The target is UPF0225 protein F9K25_04390 from Pseudomonadota, possibly a single domain of it.

Target sequence: MNAGSACPCDLGKAYAACCGPYLDHAQRPATAEALMRSRYSGYVLARKDYLLRTWHESTRPGALDLNDAGTVRWLGLKILRTEAGGPDDARGVVEFVARYKVGGKAHRLHETSRFVREGGQWFYLDGA

Starting nanobody, numbered sequentially along the chain: EVQLVESGGGLVQAGGSLRLSCVASGITDPLIHMAWYRQPPGNERDWVATITIRYTMYADSVKGRFTVSRDNAKNTLYLQMNSLEPEDTATYYCWDRDYKIWGQGTLVTVSS

Folding the sequences together gives this model.
Amino acid sequence: MNAGSACPCDLGKAYAACCGPYLDHAQRPATAEALMRSRYSGYVLARKDYLLRTWHESTRPGALDLNDAGTVRWLGLKILRTEAGGPDDARGVVEFVARYKVGGKAHRLHETSRFVREGGQWFYLDGA
Amino acid sequence: EVQLVESGGGLVQAGGSLRLSCVASGITDPLIHMAWYRQPPGNERDWVATITIRYTMYADSVKGRFTVSRDNAKNTLYLQMNSLEPEDTATYYCWDRDYKIWGQGTLVTVSS
């Protein structure tokens, strides 16, 4: 992705100043929300390895196949709430809505995601 | 009323393949979050695979052998099962998260 492009996660920042350091430069998100936003960008940019290495081992699938990028067009992300998930917390919750288009029709993905911090690193557990 | 109906089960020799179908009826919106489970004889129901709008994911035990796909025009979820082993013998169920419903299952028997 071009460094000057808007970040897919819709925080109003350029990619290089938002999710780029996490996806491209091995920096670690400091909060559950930052991890969640970077994983959303990972889905938009088809970064399977990033998604797997930020997935907690206890819930990581045996195999992950990303749906074809040409089938799904991501339109935006809105964080509805967070619960804990700060730099010093051990657990976090992020509730969000992601908008997308399939076959010319707009849809919403509404998920409440759980996160844990182990060894100073945030991991995605699961969502509902 | 929303219903899920599995089909395509049967008897197959080890190393063989089967394709299961799960057809939804009575729905008004496309099915988005669906899964396959299986219940071996005398055992608990185990997760096999999940398909969502973002990804498809698989249990370790079926990784590389099973493929989930979806045809929204036909309201149908598929499970392609290759390189079948006797341990894959089970009743296979499809499940939809949004409607919170199960199908009745289709039996797969893999002979050695």

All structures and binding outcomes below come from computation, and none has been measured.

## Variant 1: T56A

T56A shortens a threonine in the nanobody's CDR2. The starting design, our first baseline, has no reliable docked position, so T56 has no assignable contacts. Predicted binding is essentially unchanged, and the mutation is dropped. A56 forms a main-chain hydrogen bond with the backbone of target D65, an interaction that needs no particular side chain.

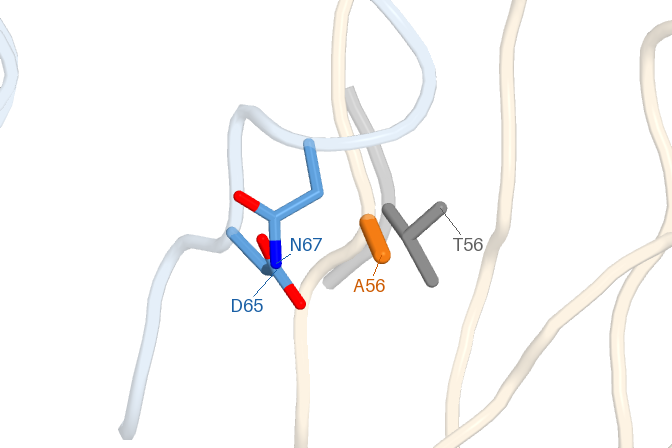
T56A near target D65 and N67, with the old side chain in gray, the new one in orange and target residues in blue. Only one of the repeated predictions is pictured each time, with dashes for its possible hydrogen bonds; the description keeps to bonds found in a majority of the models.

## Variant 2: Y58R

Y58R puts a positive charge in place of a CDR2 tyrosine whose partners are likewise unknown. The calculation is indifferent, and Y58 stays. The complex remains poorly defined, so this says little about what the position prefers.

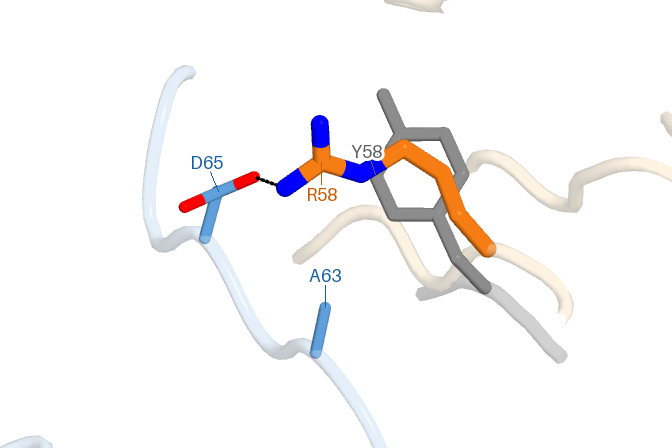
Y58R with target A63 and D65.

## Variant 3: I32Q

I32Q swaps a hydrophobic CDR1 residue, also without defined contacts, for a polar amide. The mutation is predicted to improve binding greatly and becomes the baseline. Q32 hydrogen-bonds to target Y100 and to the backbone of target R108. An isoleucine side chain can make neither bond, and these directional contacts probably help fix the nanobody in one orientation.

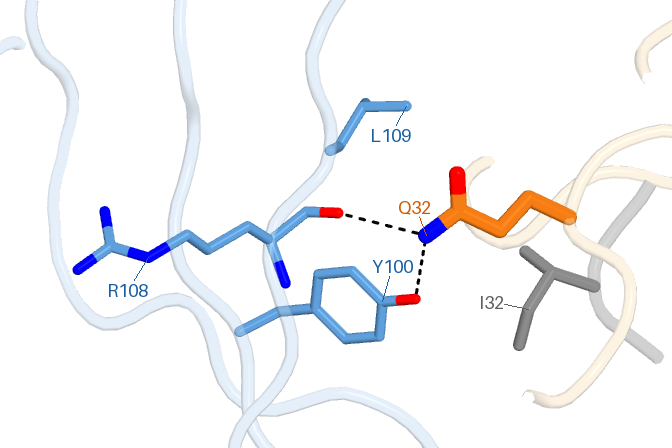
I32Q with target Y100, R108 and L109.

## Variant 4: P30Y

In CDR1, P30 rests against target H107, and P30Y replaces it with a large aromatic residue. Predicted binding hardly moves, so P30 is retained. Y30 lies against the same histidine, while binder I53 gains contact with target V72. Either ring seems adequate beside H107.

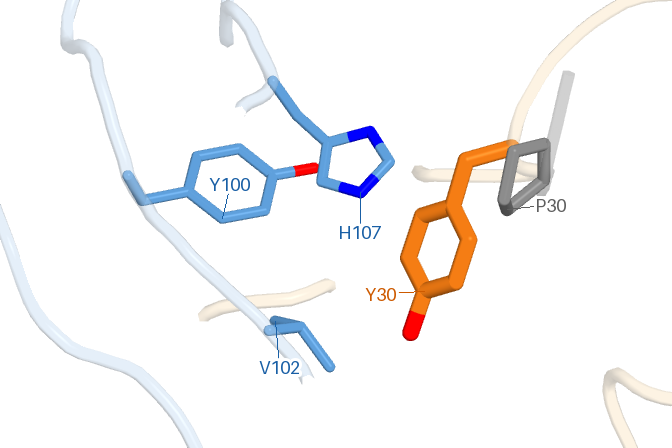
P30Y with target Y100, V102 and H107.

## Variant 5: Y55N

Y55N introduces a small amide in CDR2, where the tyrosine contacts target Y43, W55 and L64. The calculation strongly disfavors it, and it is discarded. The variant no longer docks convincingly. Asparagine may be a poor match for this largely hydrophobic patch, but without a reliable structure the loss cannot be attributed simply to the missing ring.

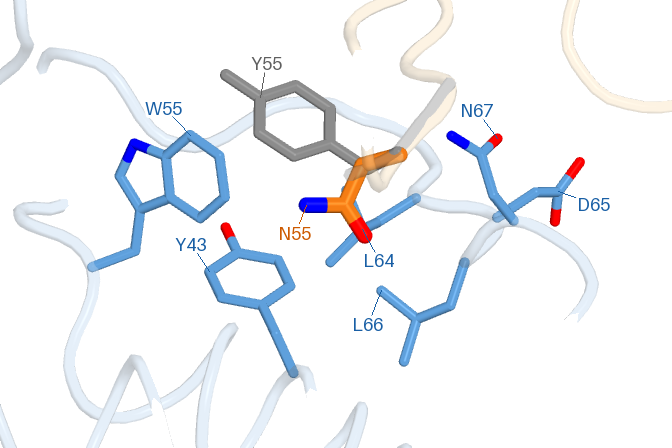
Y55N laid onto the earlier design's pose, with target Y43, W55, L64 and L66.

## Variant 6: I53F

CDR2 residue I53 lies against target W74 and Y100, and its backbone hydrogen-bonds to target N67. I53F leaves predicted binding about level and is not adopted. F53 touches Y100 and V102 instead. Binder Q32 loses its bond to the target R108 backbone but meets H107, and binder Y55 gains a backbone bond to N67. Binder R54 loses both its contact with target Y43 and its salt bridge to E111. The ring appears to be accommodated through a rearrangement whose gains and losses cancel.

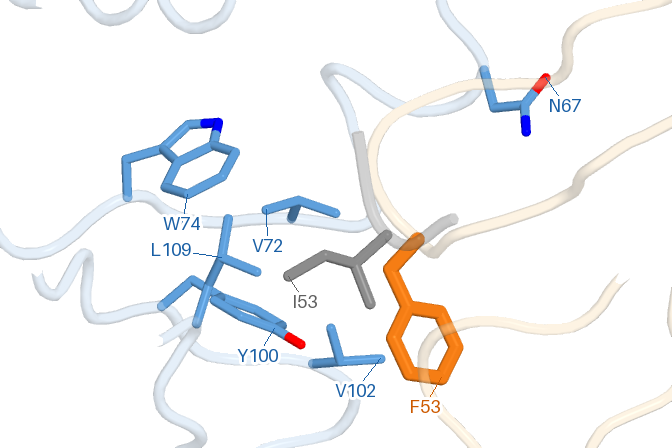
I53F with target N67, W74, Y100 and V102.

## Variant 7: R97P

R97, in CDR3, hydrogen-bonds to the backbone of target G127 and leans on A128. R97P is predicted to impair binding, so the arginine stays. P97 makes no lasting contact with the target. Binder Q32 trades its R108 backbone bond for a bond to H107, and binder I53 reaches V72 while M57 leaves L64. Proline probably lacks the reach and the hydrogen-bond donors needed to hold the target's C-terminus.

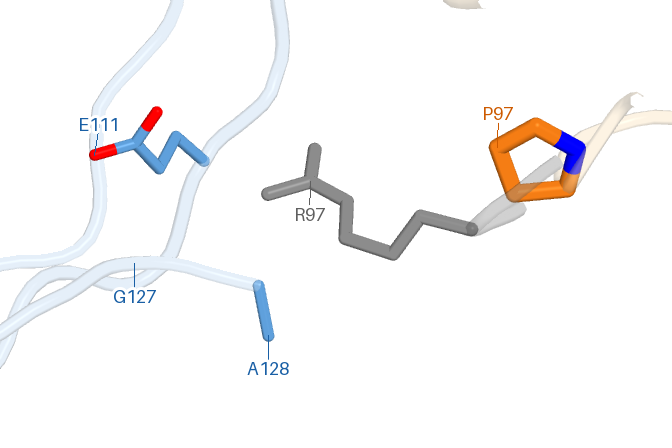
R97P with target E111, G127 and A128.

## Variant 8: T56S

T56S removes a methyl group from a CDR2 residue that, in the baseline, pairs backbone to backbone with target D65. The calculation favors the mutation, and it joins I32Q in the baseline. S56 keeps the same bond, so the contacts do not explain the gain. An unbranched side chain may sit more easily beside the target strand, although alanine brought no benefit in the poorly docked starting design.

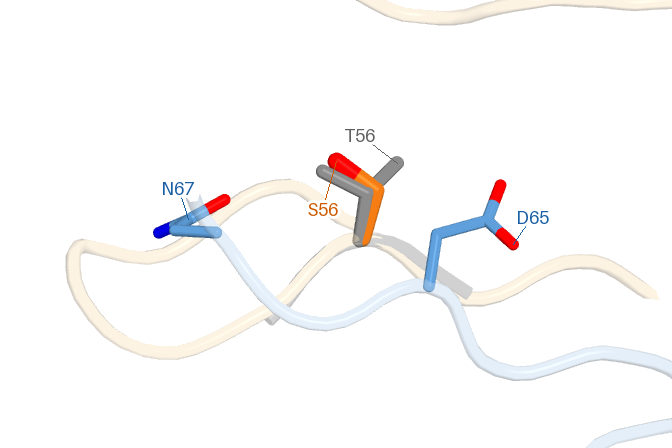
T56S with target D65 and N67.

## Variant 9: Y58E

Binder Y58 now forms main-chain hydrogen bonds with target G62 and A63 and also lies against A63. Y58E is predicted to impair binding severely and is rejected. The backbone pairing disappears, and E58 sits close to the negatively charged target D65. Binder M57 also loses target L64, and binder R97 loses a salt bridge to E111. Repulsion between the carboxylates, together with loss of the ring, plausibly unsettles this edge of the interface.

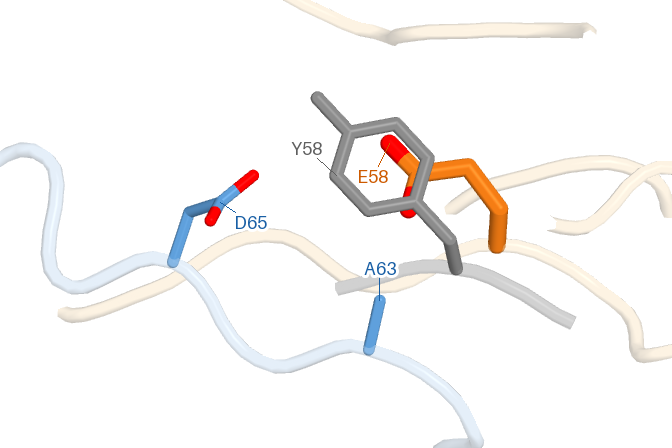
Y58E with target A63 and D65.

## Variant 10: Y55S

Y55S cuts back the CDR2 tyrosine, which in this baseline contacts target Y43, L64 and L66. The calculation finds little difference, and Y55 is kept. S55 only grazes those residues and D65, and binder R54 loses its main-chain bond with target N67. The ring is evidently dispensable in this background. The contacts do not reveal why serine is tolerated when asparagine, on the preceding baseline, is not.

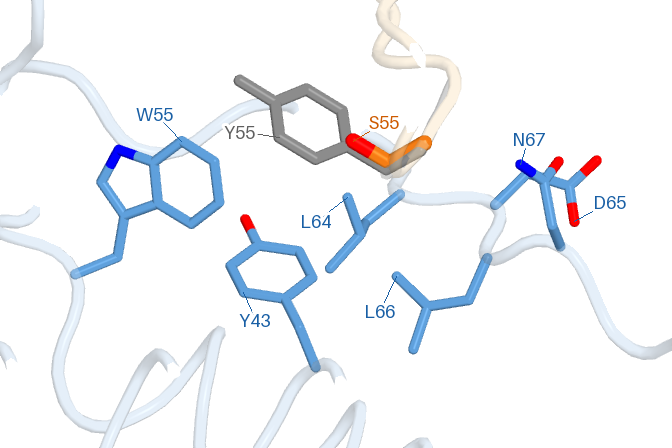
Y55S with target Y43, L64, D65 and L66.

## Variant 11: R54M

R54 in CDR2 lies along target Y43, W74 and L109, forms a salt bridge with E111 and pairs with the N67 backbone. R54M removes the charge but keeps a long side chain. The predicted effect is neutral, and the baseline stands. M54 retains Y43, W74 and the N67 bond, while binder Q32 picks up contact with L109. Nonpolar contact with the aromatic residues may therefore be enough here without the salt bridge.

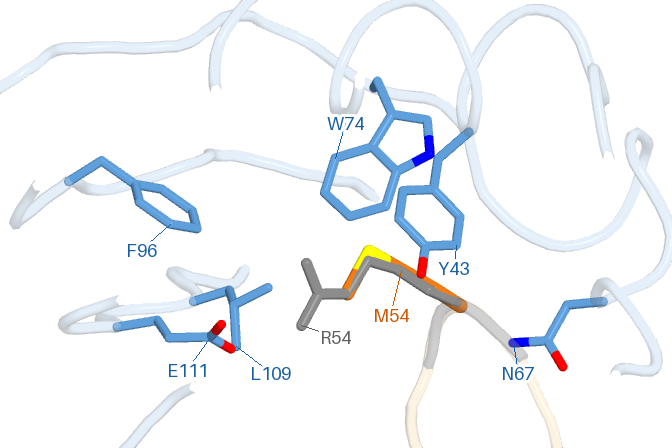
R54M with target Y43, W74, L109 and E111.

## Variant 12: Y55F

Y55F removes just the hydroxyl from the CDR2 ring that touches target Y43, L64 and L66. Predicted binding holds steady, and the mutation is not carried forward. F55 contacts the same residues, suggesting that the hydroxyl contributes little.

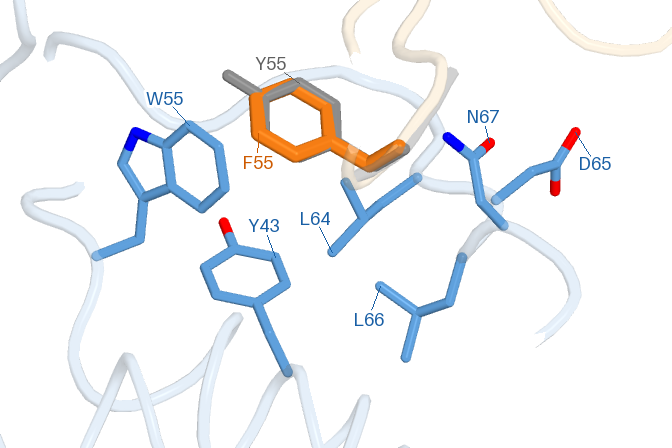
Y55F with target Y43, L64 and L66.

## Variant 13: I53L

I53L moves the branch point of the CDR2 side chain next to target W74 and Y100, at a position whose backbone bonds to target N67. The calculation heavily disfavors it, and I53 remains. L53 still touches both aromatics, but the N67 bond is gone. Binder R54 loses L109, which Q32 now touches, binder M57 loses L64, and binder Y58 loses its main-chain bond with G62. Leucine's shape may shift CDR2 without the compensation that phenylalanine finds.

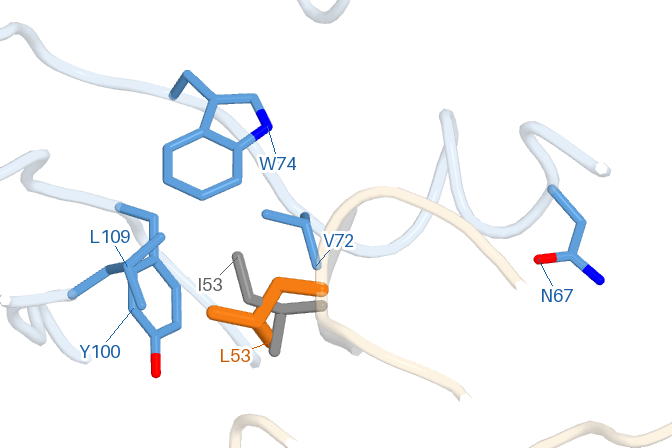
I53L with target N67, W74 and Y100.

## Variant 14: S56V

S56V places a branched, nonpolar side chain on the CDR2 residue paired with the backbone of target D65. It is predicted to impair binding and is set aside. V56 keeps that bond, but its neighbors lose contacts: binder R54 with the target N67 backbone, Y55 with L66, and M57 with L64. Valine and threonine both branch at the beta carbon and both trail serine, which suggests that bulk near the backbone hinders the fit.

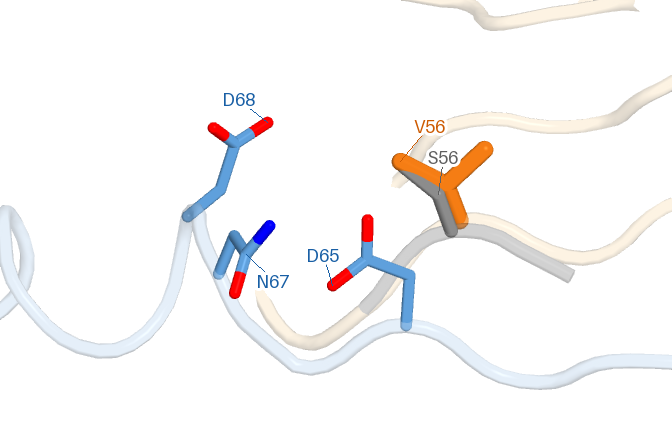
S56V with target D65, N67 and D68.

## Variant 15: Y55I

Y55I substitutes a branched aliphatic residue for the CDR2 ring lying against target Y43, L64 and L66. The calculation disfavors the change, so the tyrosine stays. I55 keeps those contacts and adds a backbone bond to target N67, to which binder S56 also bonds, while binder R54 loses L109. These shifts offer no clear explanation, though hydrophobicity alone is apparently insufficient at this position.

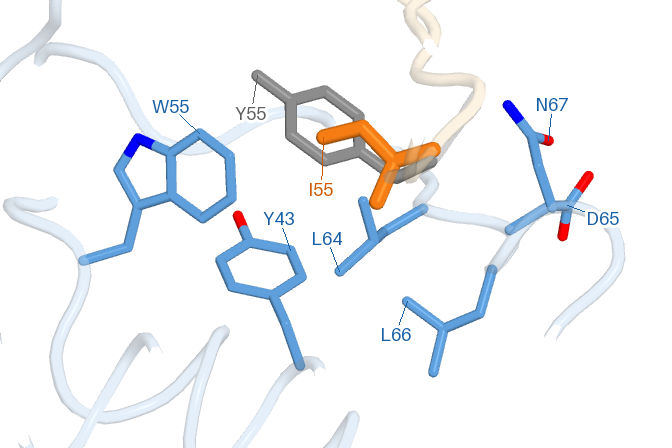
Y55I with target Y43, L64, L66 and N67.

## Variant 16: M57A

M57 in CDR2 contacts target W55, P61 and L64, and M57A trims it to a methyl group. A large improvement in binding is predicted, and the mutation enters the baseline alongside I32Q and T56S. A57 touches only P61. Binder R54 also loses its main-chain bond with target N67, and binder Y55 loses L66. Since contacts are lost, the gain may come from relieving crowding or from no longer having to immobilize a flexible methionine.

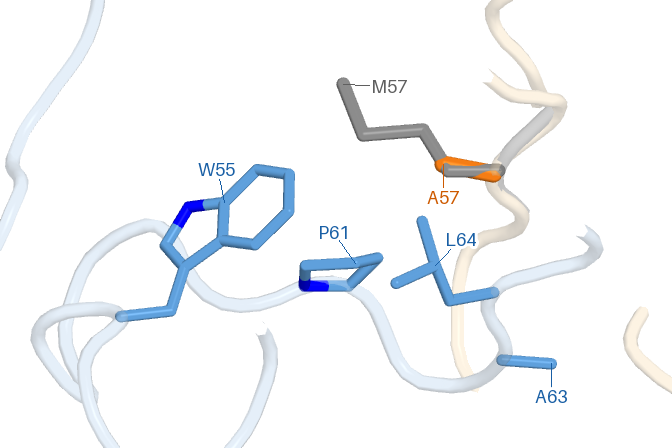
M57A with target W55, P61 and L64.

## Variant 17: I53Y

Binder I53 now sits against target W74, Y100 and L109, and I53Y introduces a phenol ring there. Predicted binding deteriorates sharply, and the mutation is dropped. No dependable complex emerges. Because phenylalanine is tolerated on an earlier baseline, ring size alone is an unlikely cause. The added hydroxyl may fit badly, or the current interface may be less able to rearrange.

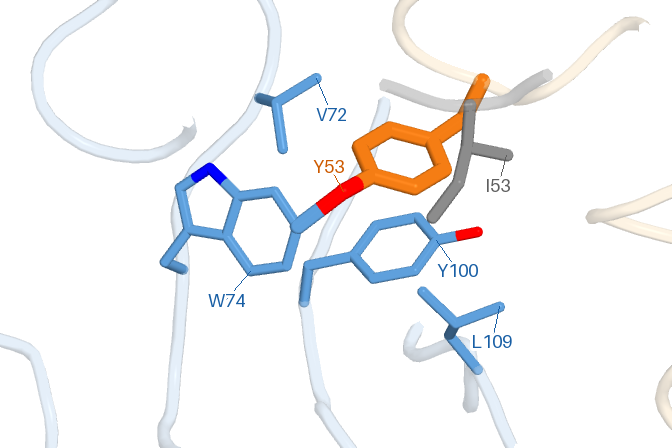
I53Y with target V72, W74, Y100 and L109.

## Variant 18: Y58H

Y58H puts a smaller, more polar ring on the CDR2 residue that pairs with the backbone of target G62 and A63 and rests on A63. The mutation is disfavored by the calculation, and Y58 is retained. H58 preserves the main-chain bonds but loses the close packing with A63, which is the likely cost.

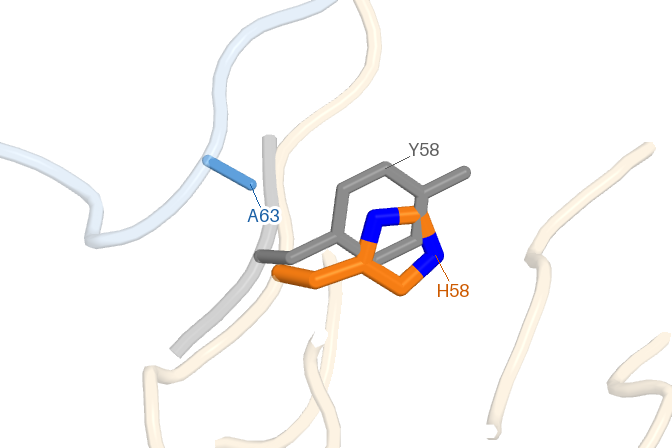
Y58H with target A63.

## The resulting design

The best design carries I32Q, T56S and M57A. It is predicted to bind far better than the starting nanobody, with a confidently modelled interface.

Final sequence: EVQLVESGGGLVQAGGSLRLSCVASGITDPLQHMAWYRQPPGNERDWVATITIRYSAYADSVKGRFTVSRDNAKNTLYLQMNSLEPEDTATYYCWDRDYKIWGQGTLVTVSS

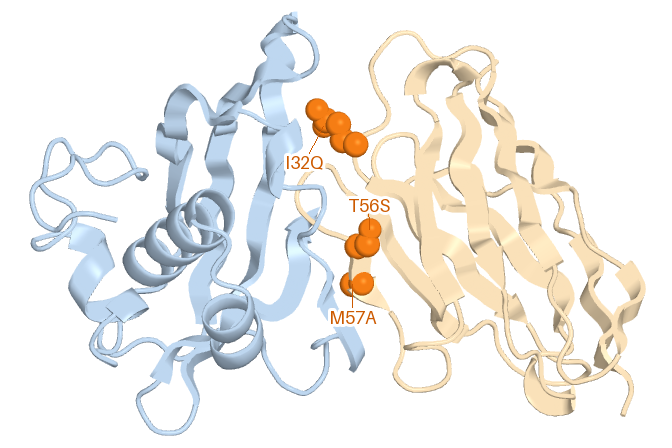
The whole final complex, with the target in pale blue, the binder in pale orange and side chains that differ from the start as orange spheres.

## What this target wants

The predictions favor a binder whose CDR2 runs along the target's G62–D65 strand, held by main-chain bonds from positions 56 and 58. Serine is preferred at 56 and alanine at 57, over beta-branched residues and methionine respectively. Tyrosine at 58 covers target A63, whereas histidine is predicted to weaken binding and glutamate, close to D65, much more so. Framework residues W47 and K63 of the binder flank this stretch, touching target P61 and G62–A63 respectively, but are untested.

On the neighboring target surface around W74, Y100 and L109, the calculation favors isoleucine at binder position 53. Phenylalanine is tolerated, but leucine and tyrosine are best avoided. Position 54 accepts a long arginine or methionine against target Y43 and W74. Position 55 accepts tyrosine, phenylalanine or serine, but not asparagine or isoleucine.

Outside CDR2, the predictions favor glutamine at binder position 32, bonding to target Y100 and the R108 backbone, and arginine rather than proline at 97, reaching target E111 and the C-terminus. Overall, well-placed hydrogen bonds and an uncrowded CDR2 appear to matter more than added bulk.